# Fitting a nanobody to the helices of a DUF4476 protein

A lone methionine stands out among the acidic, polar and aliphatic side chains of a largely helical site on the target, a DUF4476 domain-containing protein. The binder set against this site was a nanobody (VHH).

Target sequence: MKNLKKHSFLALLLIMFISCPGISQTYSKVIPMPTQQNTIIINKIIEAANYKTYFIDYCLSKINETASKEKWNDQKTMEITETINFKNFRDAVYNMFAFHDEVELETLLKAYQKDSIYQTTNIMTTNKALSTNLEIYAKDIVMGKYIMAK

Starting nanobody: QLQLQESGPGLVKPSETLSLTCTVSGGSISSAIYYWGWIRQPPGKGLEWIGHIYHRGLTKYNPSLENRVTISVDTSKNQFSLKLSSVTAADTAVYYCARYRYSGGIKLTVDVRGQGTLVTVSS

Predicted complex (target, then binder):
């Protein structure tokens, strides 16, 4: 159970109970969408922590590694790379803050802006659930999931 | 063909900020596979990488310079820029702008370079 809780316990529970629809109604926990005010604060945390920059770098690294291994031509590499969109990953970040209230989020924002420990700690690498979701997202990108159908 | 042209003052006073612009013609700075950056060569020395930027804002800088360097992009003008603050005589060099792309998976290599511009730091 310890690693399960670190691997986005809420997300894992949702997956398990989706597989068993009748049971999921009894045990599922819906991760709430943040309020509009909390979204504003979380977006400021995302900016202060450079999460978009880390996200883009991670995706580019995976794309270029795969492009080299599979010998993609430039047109395919460009097509896949243009699908990198933080909005497709943003809900995973919001879920990290789903149970924080506004006061807790404001306190956390100040820490990310002022405290060197927070500024040098990147939850995209230190939070196992978030790093796992990023790995899955990067796989989906290179598999072409986000290429728009015509 | 894609061309890169450096512009900016050739003489900068010590402690001031060196500012250069690279104008991209014959192609778009917003290309998905290209990075845009700066290299310099001090007199009698080898090339030194300064840093590069991806048009969506990802920057990487030479650690020896990162406290003084800013690279930025202006997609509306098809330009990118270098600012190097608090310059000294050691910053005298020929400065080149360059386009980079990946080769061999994780290795960024220069595929187009400007002709270079000499910037002298002197009183």

Residues are numbered sequentially along each chain, not by an antibody scheme. All structures and binding effects here were computed rather than measured, and may be mistaken.

In the starting model, the target's Met78 lay against two CDR1 residues: Ala32, which also met target Thr81 and Glu82, and Ile33, which also met target Asp74 and Thr77. From CDR2, Tyr54 rested on target Leu60 and Leu58 on target Asp57, while Arg56 lay along target Ile56 and Ile84 and hydrogen-bonded to the latter's backbone. From CDR3, Arg101 formed a salt bridge with target Asp74, and Tyr102 leaned on target Asn64. Each design was built on the current lead, initially this sequence.

## Design 1: K60R/R101Y/Y102F

On a first look, K60R/R101Y/Y102F seemed to hurt predicted binding. The binder's Lys60 had only grazed target Asp57, and arginine kept its charge. R101Y, however, removed the cation paired with target Asp74, and Y102F took the hydroxyl off the ring beside target Asn64. Losing the salt bridge was a plausible cause, but the variant could not be placed reliably and the mutations were not separated.

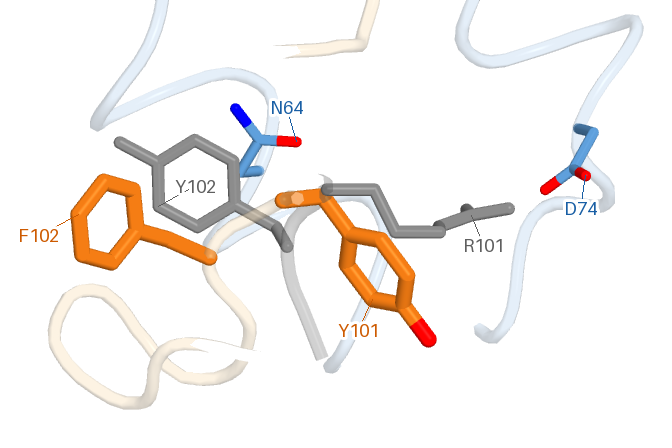
Y102F and R101Y are laid onto the earlier pose near target Asn64 and Asp74, with old side chains in gray, new ones in orange and target residues in blue. These views use one predicted model apiece and draw its polar contacts as dashes; the description keeps to bonds found in a majority of the models.

## Design 2: G105N

Set against the current lead, G105N was computed to be the poorer binder. Gly105 in CDR3 had brushed target Asn64 and Ser68, and no dependable pose emerged with asparagine. Glycine fits tight spaces and allows unusual backbone angles, so the loop may have needed one of those properties.

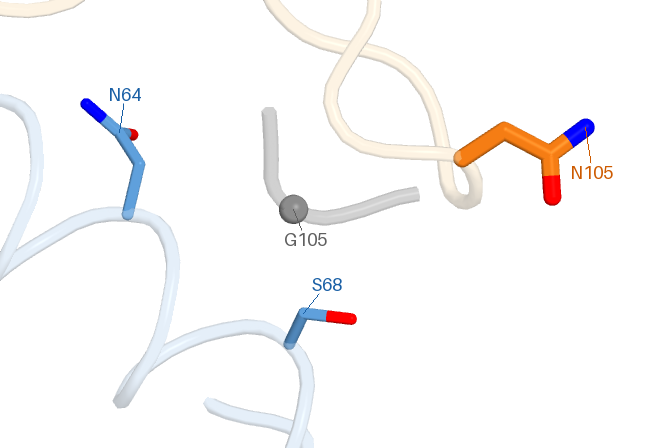
G105N is overlaid on the earlier pose beside target Asn64 and Ser68.

## Design 3: A32T/K60T/G104Y

The binder bearing A32T/K60T/G104Y was predicted to engage the target less tightly than the current lead. Threonine put a branched side chain where the binder's small Ala32 had fitted against target Met78, Thr81 and Glu82. The other mutations removed a positive charge near target Asp57 and added a large ring near target Ser68. With the resulting pose uncertain, no one mutation could be blamed.

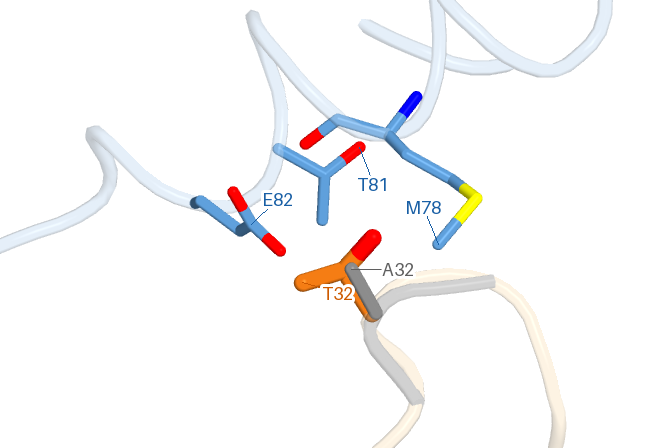
A32T is superimposed on the earlier pose with target Met78, Thr81 and Glu82.

## Design 4: I33V

With I33V, modelled binding was diminished. The binder's Ile33 had spanned target Asp74, Thr77 and Met78. Valine keeps the branching but is a carbon smaller, so it may have lacked the reach to cover this patch, although there was no trustworthy pose to confirm that.

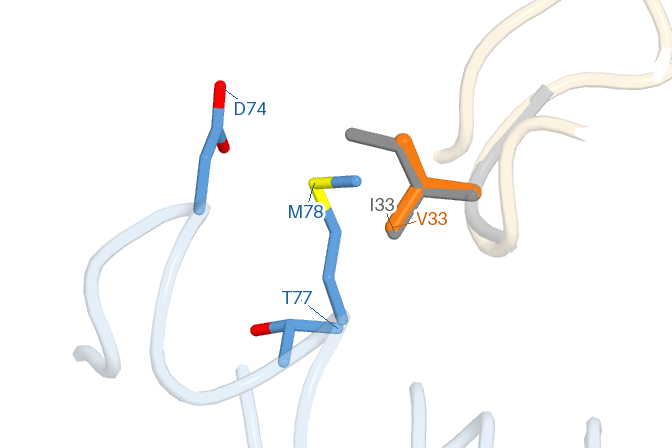
I33V is laid onto the earlier pose against target Asp74, Thr77 and Met78.

## Design 5: G104H

In the G104H variant, the binder's predicted hold on the target was weaker. Gly104 in CDR3 had made only glancing contact with target Ser68, and the histidine variant had no well-defined placement. There was little contact to lose, which suggested a cost in crowding or loop shape.

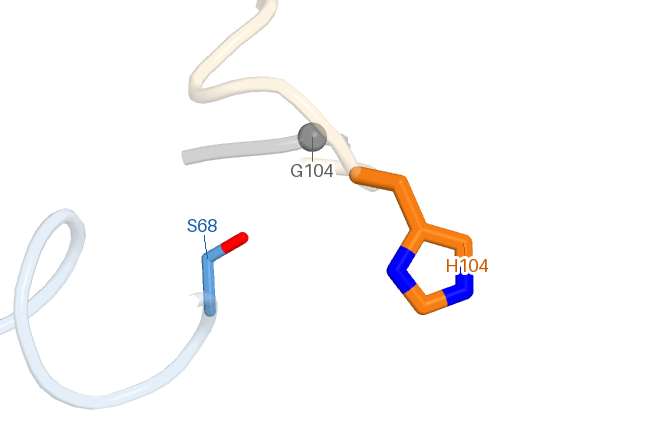
G104H is overlaid on the earlier pose next to target Ser68.

## Design 6: L58S

L58S appeared to harm binding in the prediction. The binder's Leu58 had rested against target Asp57, whereas the serine variant could not be positioned with confidence. Serine can hydrogen-bond to a carboxylate, but it is short, and the surface covered by leucine was probably worth more.

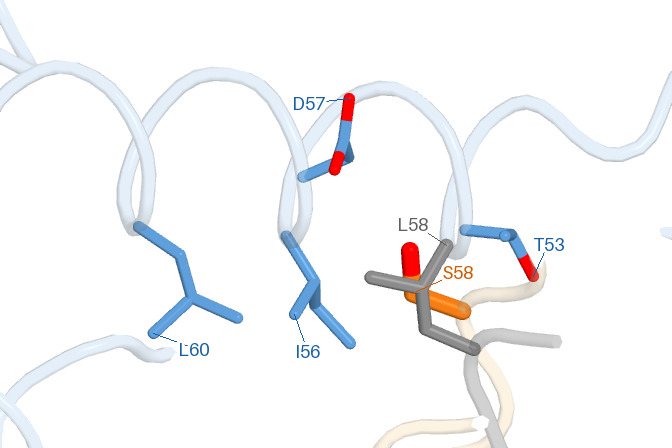
L58S is shown with target Thr53, Ile56, Asp57 and Leu60.

## Design 7: Y35F/Y54L/L58R

Compared with the current lead, Y35F/Y54L/L58R showed inferior computed binding. The binder lost the hydroxyl of Tyr35, at the fringe of target Leu60 and Asn64, and the ring of Tyr54, which had covered Leu60. An arginine replacing its Leu58 might have paired with target Asp57, but no reliable pose supported that. The individual effects remained unresolved.

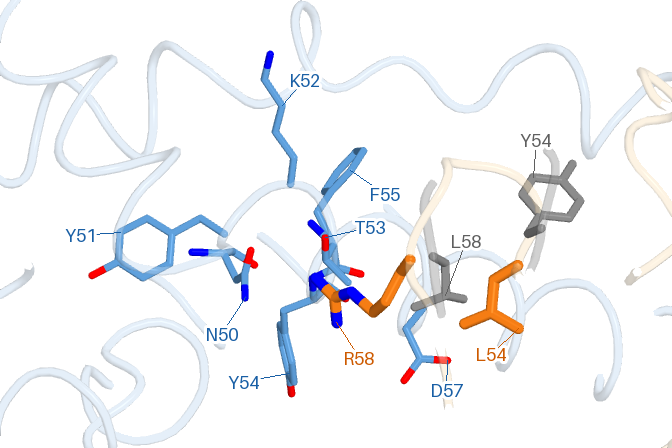
The binder's Y54L and L58R are laid onto the earlier pose near target residues including Asn50, Lys52, Thr53 and Asp57.

## Design 8: S31N

The binder carrying S31N was expected to engage the target more tightly, and it became the current lead. Its Asn31 only skimmed target Met78, as the serine had. Elsewhere, the backbone of binder Gly105 gained a hydrogen bond to target Ser68, while binder Ala32 lost its packing against Met78. Contacts at the mutated position did not explain the gain, which may have been indirect.

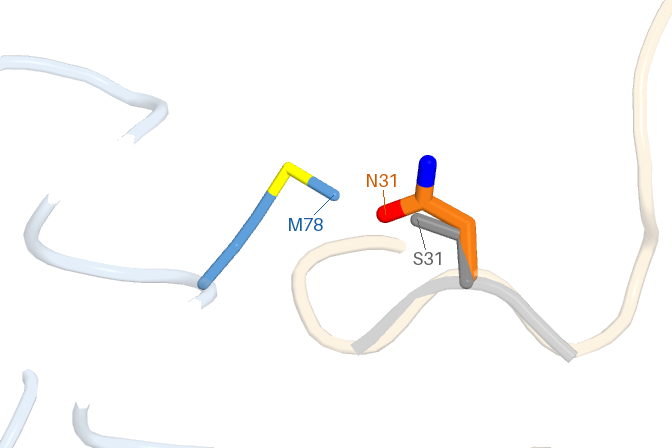
S31N is shown beside target Met78.

## Design 9: Y35I

Y35I greatly diminished predicted binding relative to the new lead. Tyr35 in CDR1 had touched target Leu60 and Asn64 only lightly, and the isoleucine variant gave no credible pose. Such marginal contacts hardly accounted for so large a loss. The ring may instead have helped support the neighbouring binder loops.

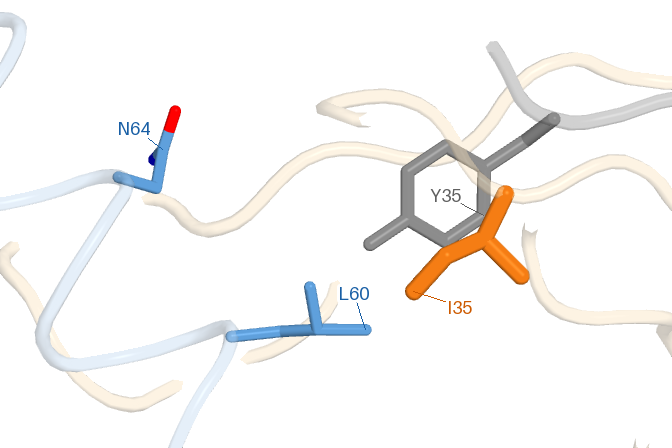
Y35I is shown with target Leu60 and Asn64.

## Design 10: A32S/Y35I/H55F

In the A32S/Y35I/H55F variant, the modelled hold on the target was far stronger, and all three mutations joined S31N in the current lead. The binder's His55 had made no persistent contact, but Phe55 settled against target Ile56, Thr81 and Ile84, a largely nonpolar patch suited to a phenyl ring. Where binder Ala32 had rested on target Thr81, Ser32 lay against target Glu82 and hydrogen-bonded to it. Binder Ile35 merely grazed target Leu60.

The pose also shifted. The binder's Tyr54 gained packing against target Ile56 and Asp57 and a hydrogen bond to Asp57, while its Leu58 left Asp57 and its Gly105 lost the bond to target Ser68. Phe55 and Ser32 offered attractive explanations, but neither was introduced alone. Y35I had been very costly by itself, so either its partners outweighed it or the new pose accommodated it.

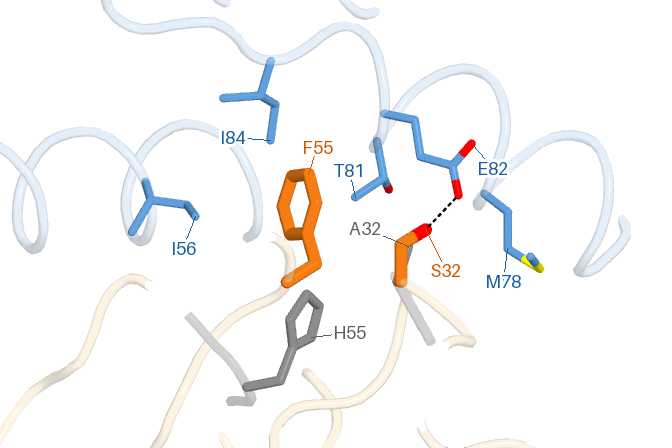
A32S and H55F are shown among target Ile56, Met78, Thr81, Glu82 and Ile84.

## Design 11: I29V/I33L/R56N

I29V/I33L/R56N seemed to help predicted binding, and the set was carried into the current lead. Binder position 29 had no lasting target contact before or after. Its Leu33 covered target Asp74, Thr77 and Met78, just as isoleucine had. Its Arg56 had been hydrogen-bonding to the backbone of target Glu82 and Ile84, whereas Asn56 only brushed target Ile56, and its Phe55 lost packing against that same isoleucine.

These contacts did not explain the improvement. Leucine may have fitted the helix better, or shedding a long, flexible arginine may have lowered the cost of ordering and desolvating the loop.

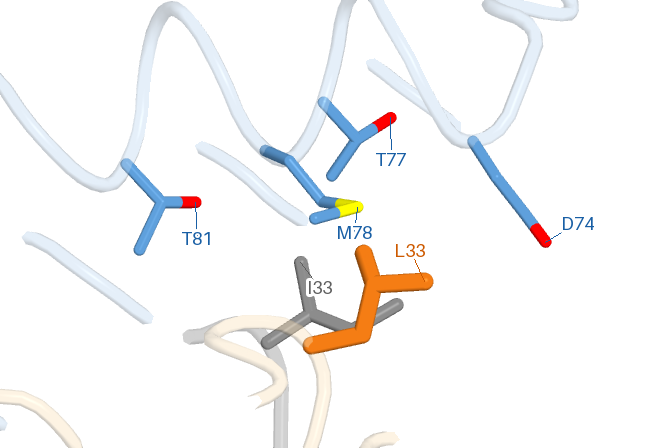
I33L is shown against target Asp74, Thr77, Met78 and Thr81.

## Design 12: N31L/S32L/Y54W

Against the current lead, N31L/S32L/Y54W was computed to bind far less well. The binder's Asn31 had scarcely met target Met78, but its Ser32 had hydrogen-bonded to target Glu82, and its Tyr54 to target Asp57 while also contacting Ile56 and Leu60. Both hydroxyl-bearing residues gave way to bulkier ones. Lost hydrogen bonds and crowding were reasonable suspects, though the variant's placement was too uncertain to tell.

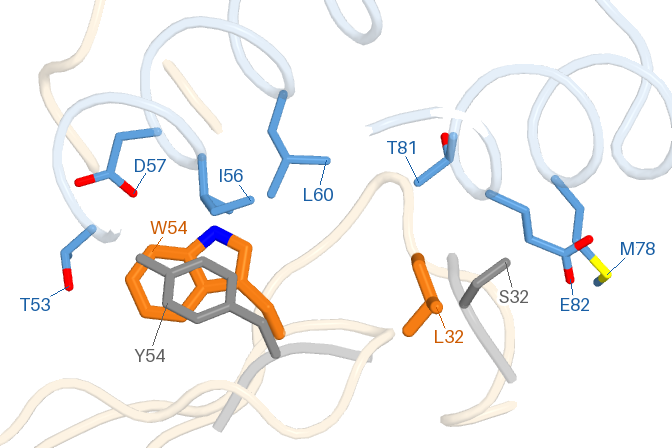
Y54W and S32L are shown with target residues including Ile56, Asp57, Leu60 and Glu82.

## Design 13: F55L

The binder bearing F55L was predicted to engage the target much less tightly than the current lead. Its Phe55 had nestled against target Thr81, Glu82 and Ile84, and with leucine no convincing pose remained. As a single mutation, this was informative: hydrophobicity alone appeared insufficient, and the patch probably favored the breadth and flat face of the ring.

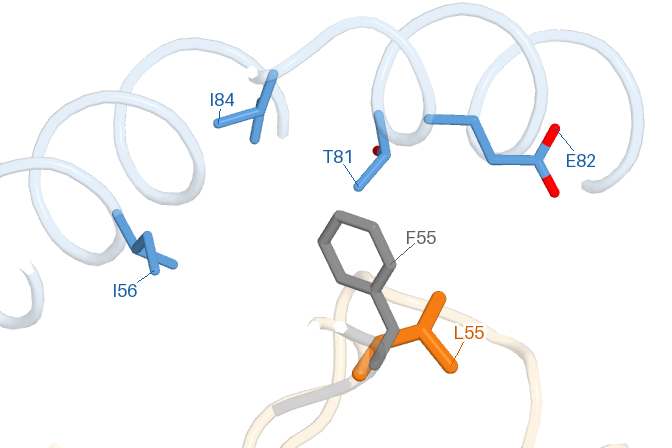
F55L is shown with target Ile56, Thr81, Glu82 and Ile84.

## Design 14: F55N/K60L/G104T

With F55N/K60L/G104T, modelled binding fell sharply. A small amide replaced the binder's ring at target Thr81, Glu82 and Ile84. In the current lead, binder Lys60 lay against target Thr53 and formed a salt bridge with Asp57, which leucine could not supply. Threonine also added bulk at binder position 104, near target Ser68. The variant had no secure pose, and any of the three could have contributed.

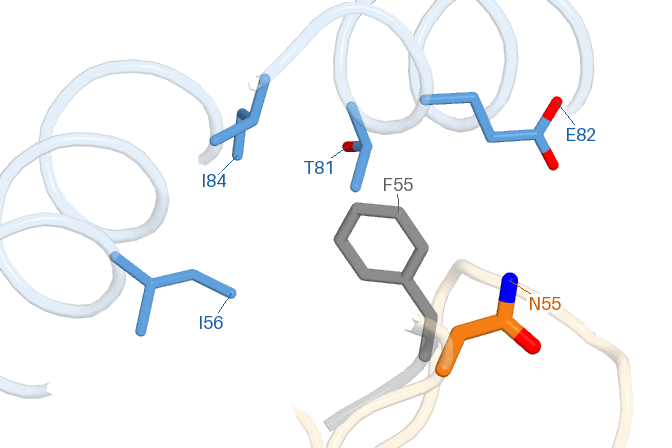
F55N is overlaid on the earlier pose with target Ile56, Thr81, Glu82 and Ile84.

## Design 15: S32A/F55L/I106F

In the S32A/F55L/I106F variant, the expected hold on the target was far weaker. Alanine removed the binder hydroxyl beside target Glu82, and phenylalanine enlarged the CDR3 residue that had rested on target Glu65. No reliable pose was obtained. Since F55L alone had caused a large loss, this design said little about the other two mutations.

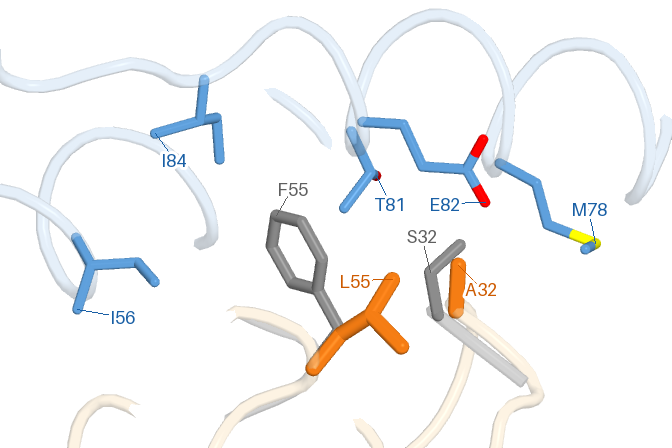
S32A and F55L are laid onto the earlier pose near target Ile56, Met78, Thr81, Glu82 and Ile84.

## Design 16: L33Q/G105Q/I106N

L33Q/G105Q/I106N appeared to hurt predicted binding badly. The pose shifted, and binder Gln33 kept leucine's contacts with target Thr77 and Met78 but not Asp74. In CDR3, Gly105 had shared a backbone-to-backbone hydrogen bond with target Glu65, whereas Gln105 made no stable contact. Binder Asn106 exchanged isoleucine's packing on Glu65 for a backbone hydrogen bond to target Ser61. That new bond apparently did not repay the combined losses in the two loops.

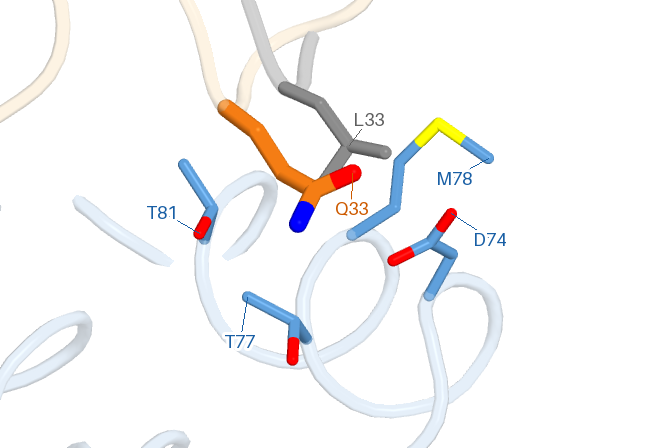
L33Q is shown beside target Asp74, Thr77, Met78 and Thr81.

## Design 17: N56L/K60S/Y102F

Set beside the current lead, N56L/K60S/Y102F was far inferior in computed binding. Binder Phe102 retained tyrosine's packing on target Leu60 and Asn64, and position 56 stayed peripheral, grazing target Ile84 instead of Ile56. Binder Ser60, however, lost the salt bridge to target Asp57 and only skimmed Asn50 and Thr53. The binder's Phe55 also came away from target Ile84, and its Leu58 from target Thr53. K60S was the likeliest culprit, although it was not isolated.

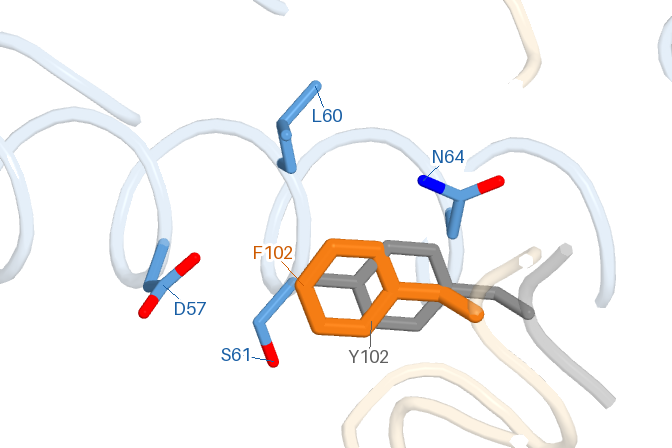
Y102F is shown with target Asp57, Leu60, Ser61 and Asn64.

## The S31N/A32S/Y35I/H55F/I29V/I33L/R56N nanobody

The best overall was design 11. It was predicted to bind far better than the starting nanobody, through a confidently modelled interface, and all its mutations lay in CDR1 and CDR2.

Final sequence: QLQLQESGPGLVKPSETLSLTCTVSGGSVSNSLYIWGWIRQPPGKGLEWIGHIYFNGLTKYNPSLENRVTISVDTSKNQFSLKLSSVTAADTAVYYCARYRYSGGIKLTVDVRGQGTLVTVSS

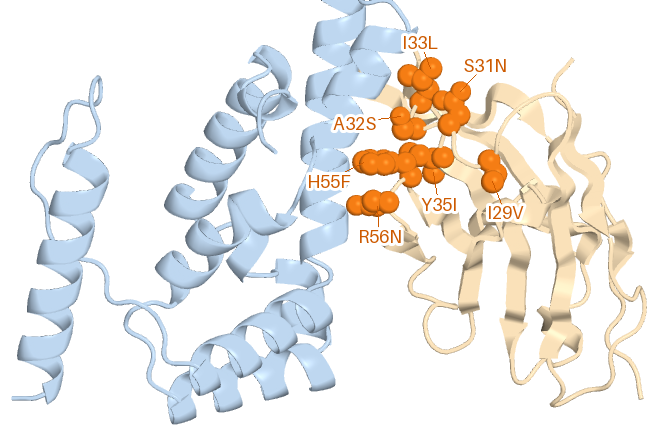
The final complex is shown with the target in pale blue, the binder in pale orange and the side chains that differ from the start as orange spheres.

## What this target wants from a binder

In CDR2, the predictions favored phenylalanine at binder position 55, against target Thr81, Glu82 and Ile84. This was the best-isolated preference in the final pose, since even leucine could not substitute. With less direct support, they favored Tyr54 for covering target Ile56 and Leu60 while hydrogen-bonding to Asp57, Lys60 for pairing with that same aspartate, and Leu58 for packing against target Lys52, Thr53 and Ile56.

In CDR1, the favored arrangement was a small hydrogen-bond donor at position 32, facing target Glu82, and an aliphatic residue of leucine's size at 33, across target Asp74, Thr77 and Met78. In CDR3, it was an aromatic ring at 102 on target Leu60 and Asn64, glycines at 104 and 105, and Ile106 against target Glu65.

The predictions argued against shrinking the binder's hydrophobic residues at 33, 55 and 58, or replacing those two glycines. Designs that put bulk at 32 or removed the charge at 60 also fared worse, though always alongside other mutations. These preferences may depend on context, since Y35I was strongly disfavored alone yet belonged to the combination with the largest predicted gain.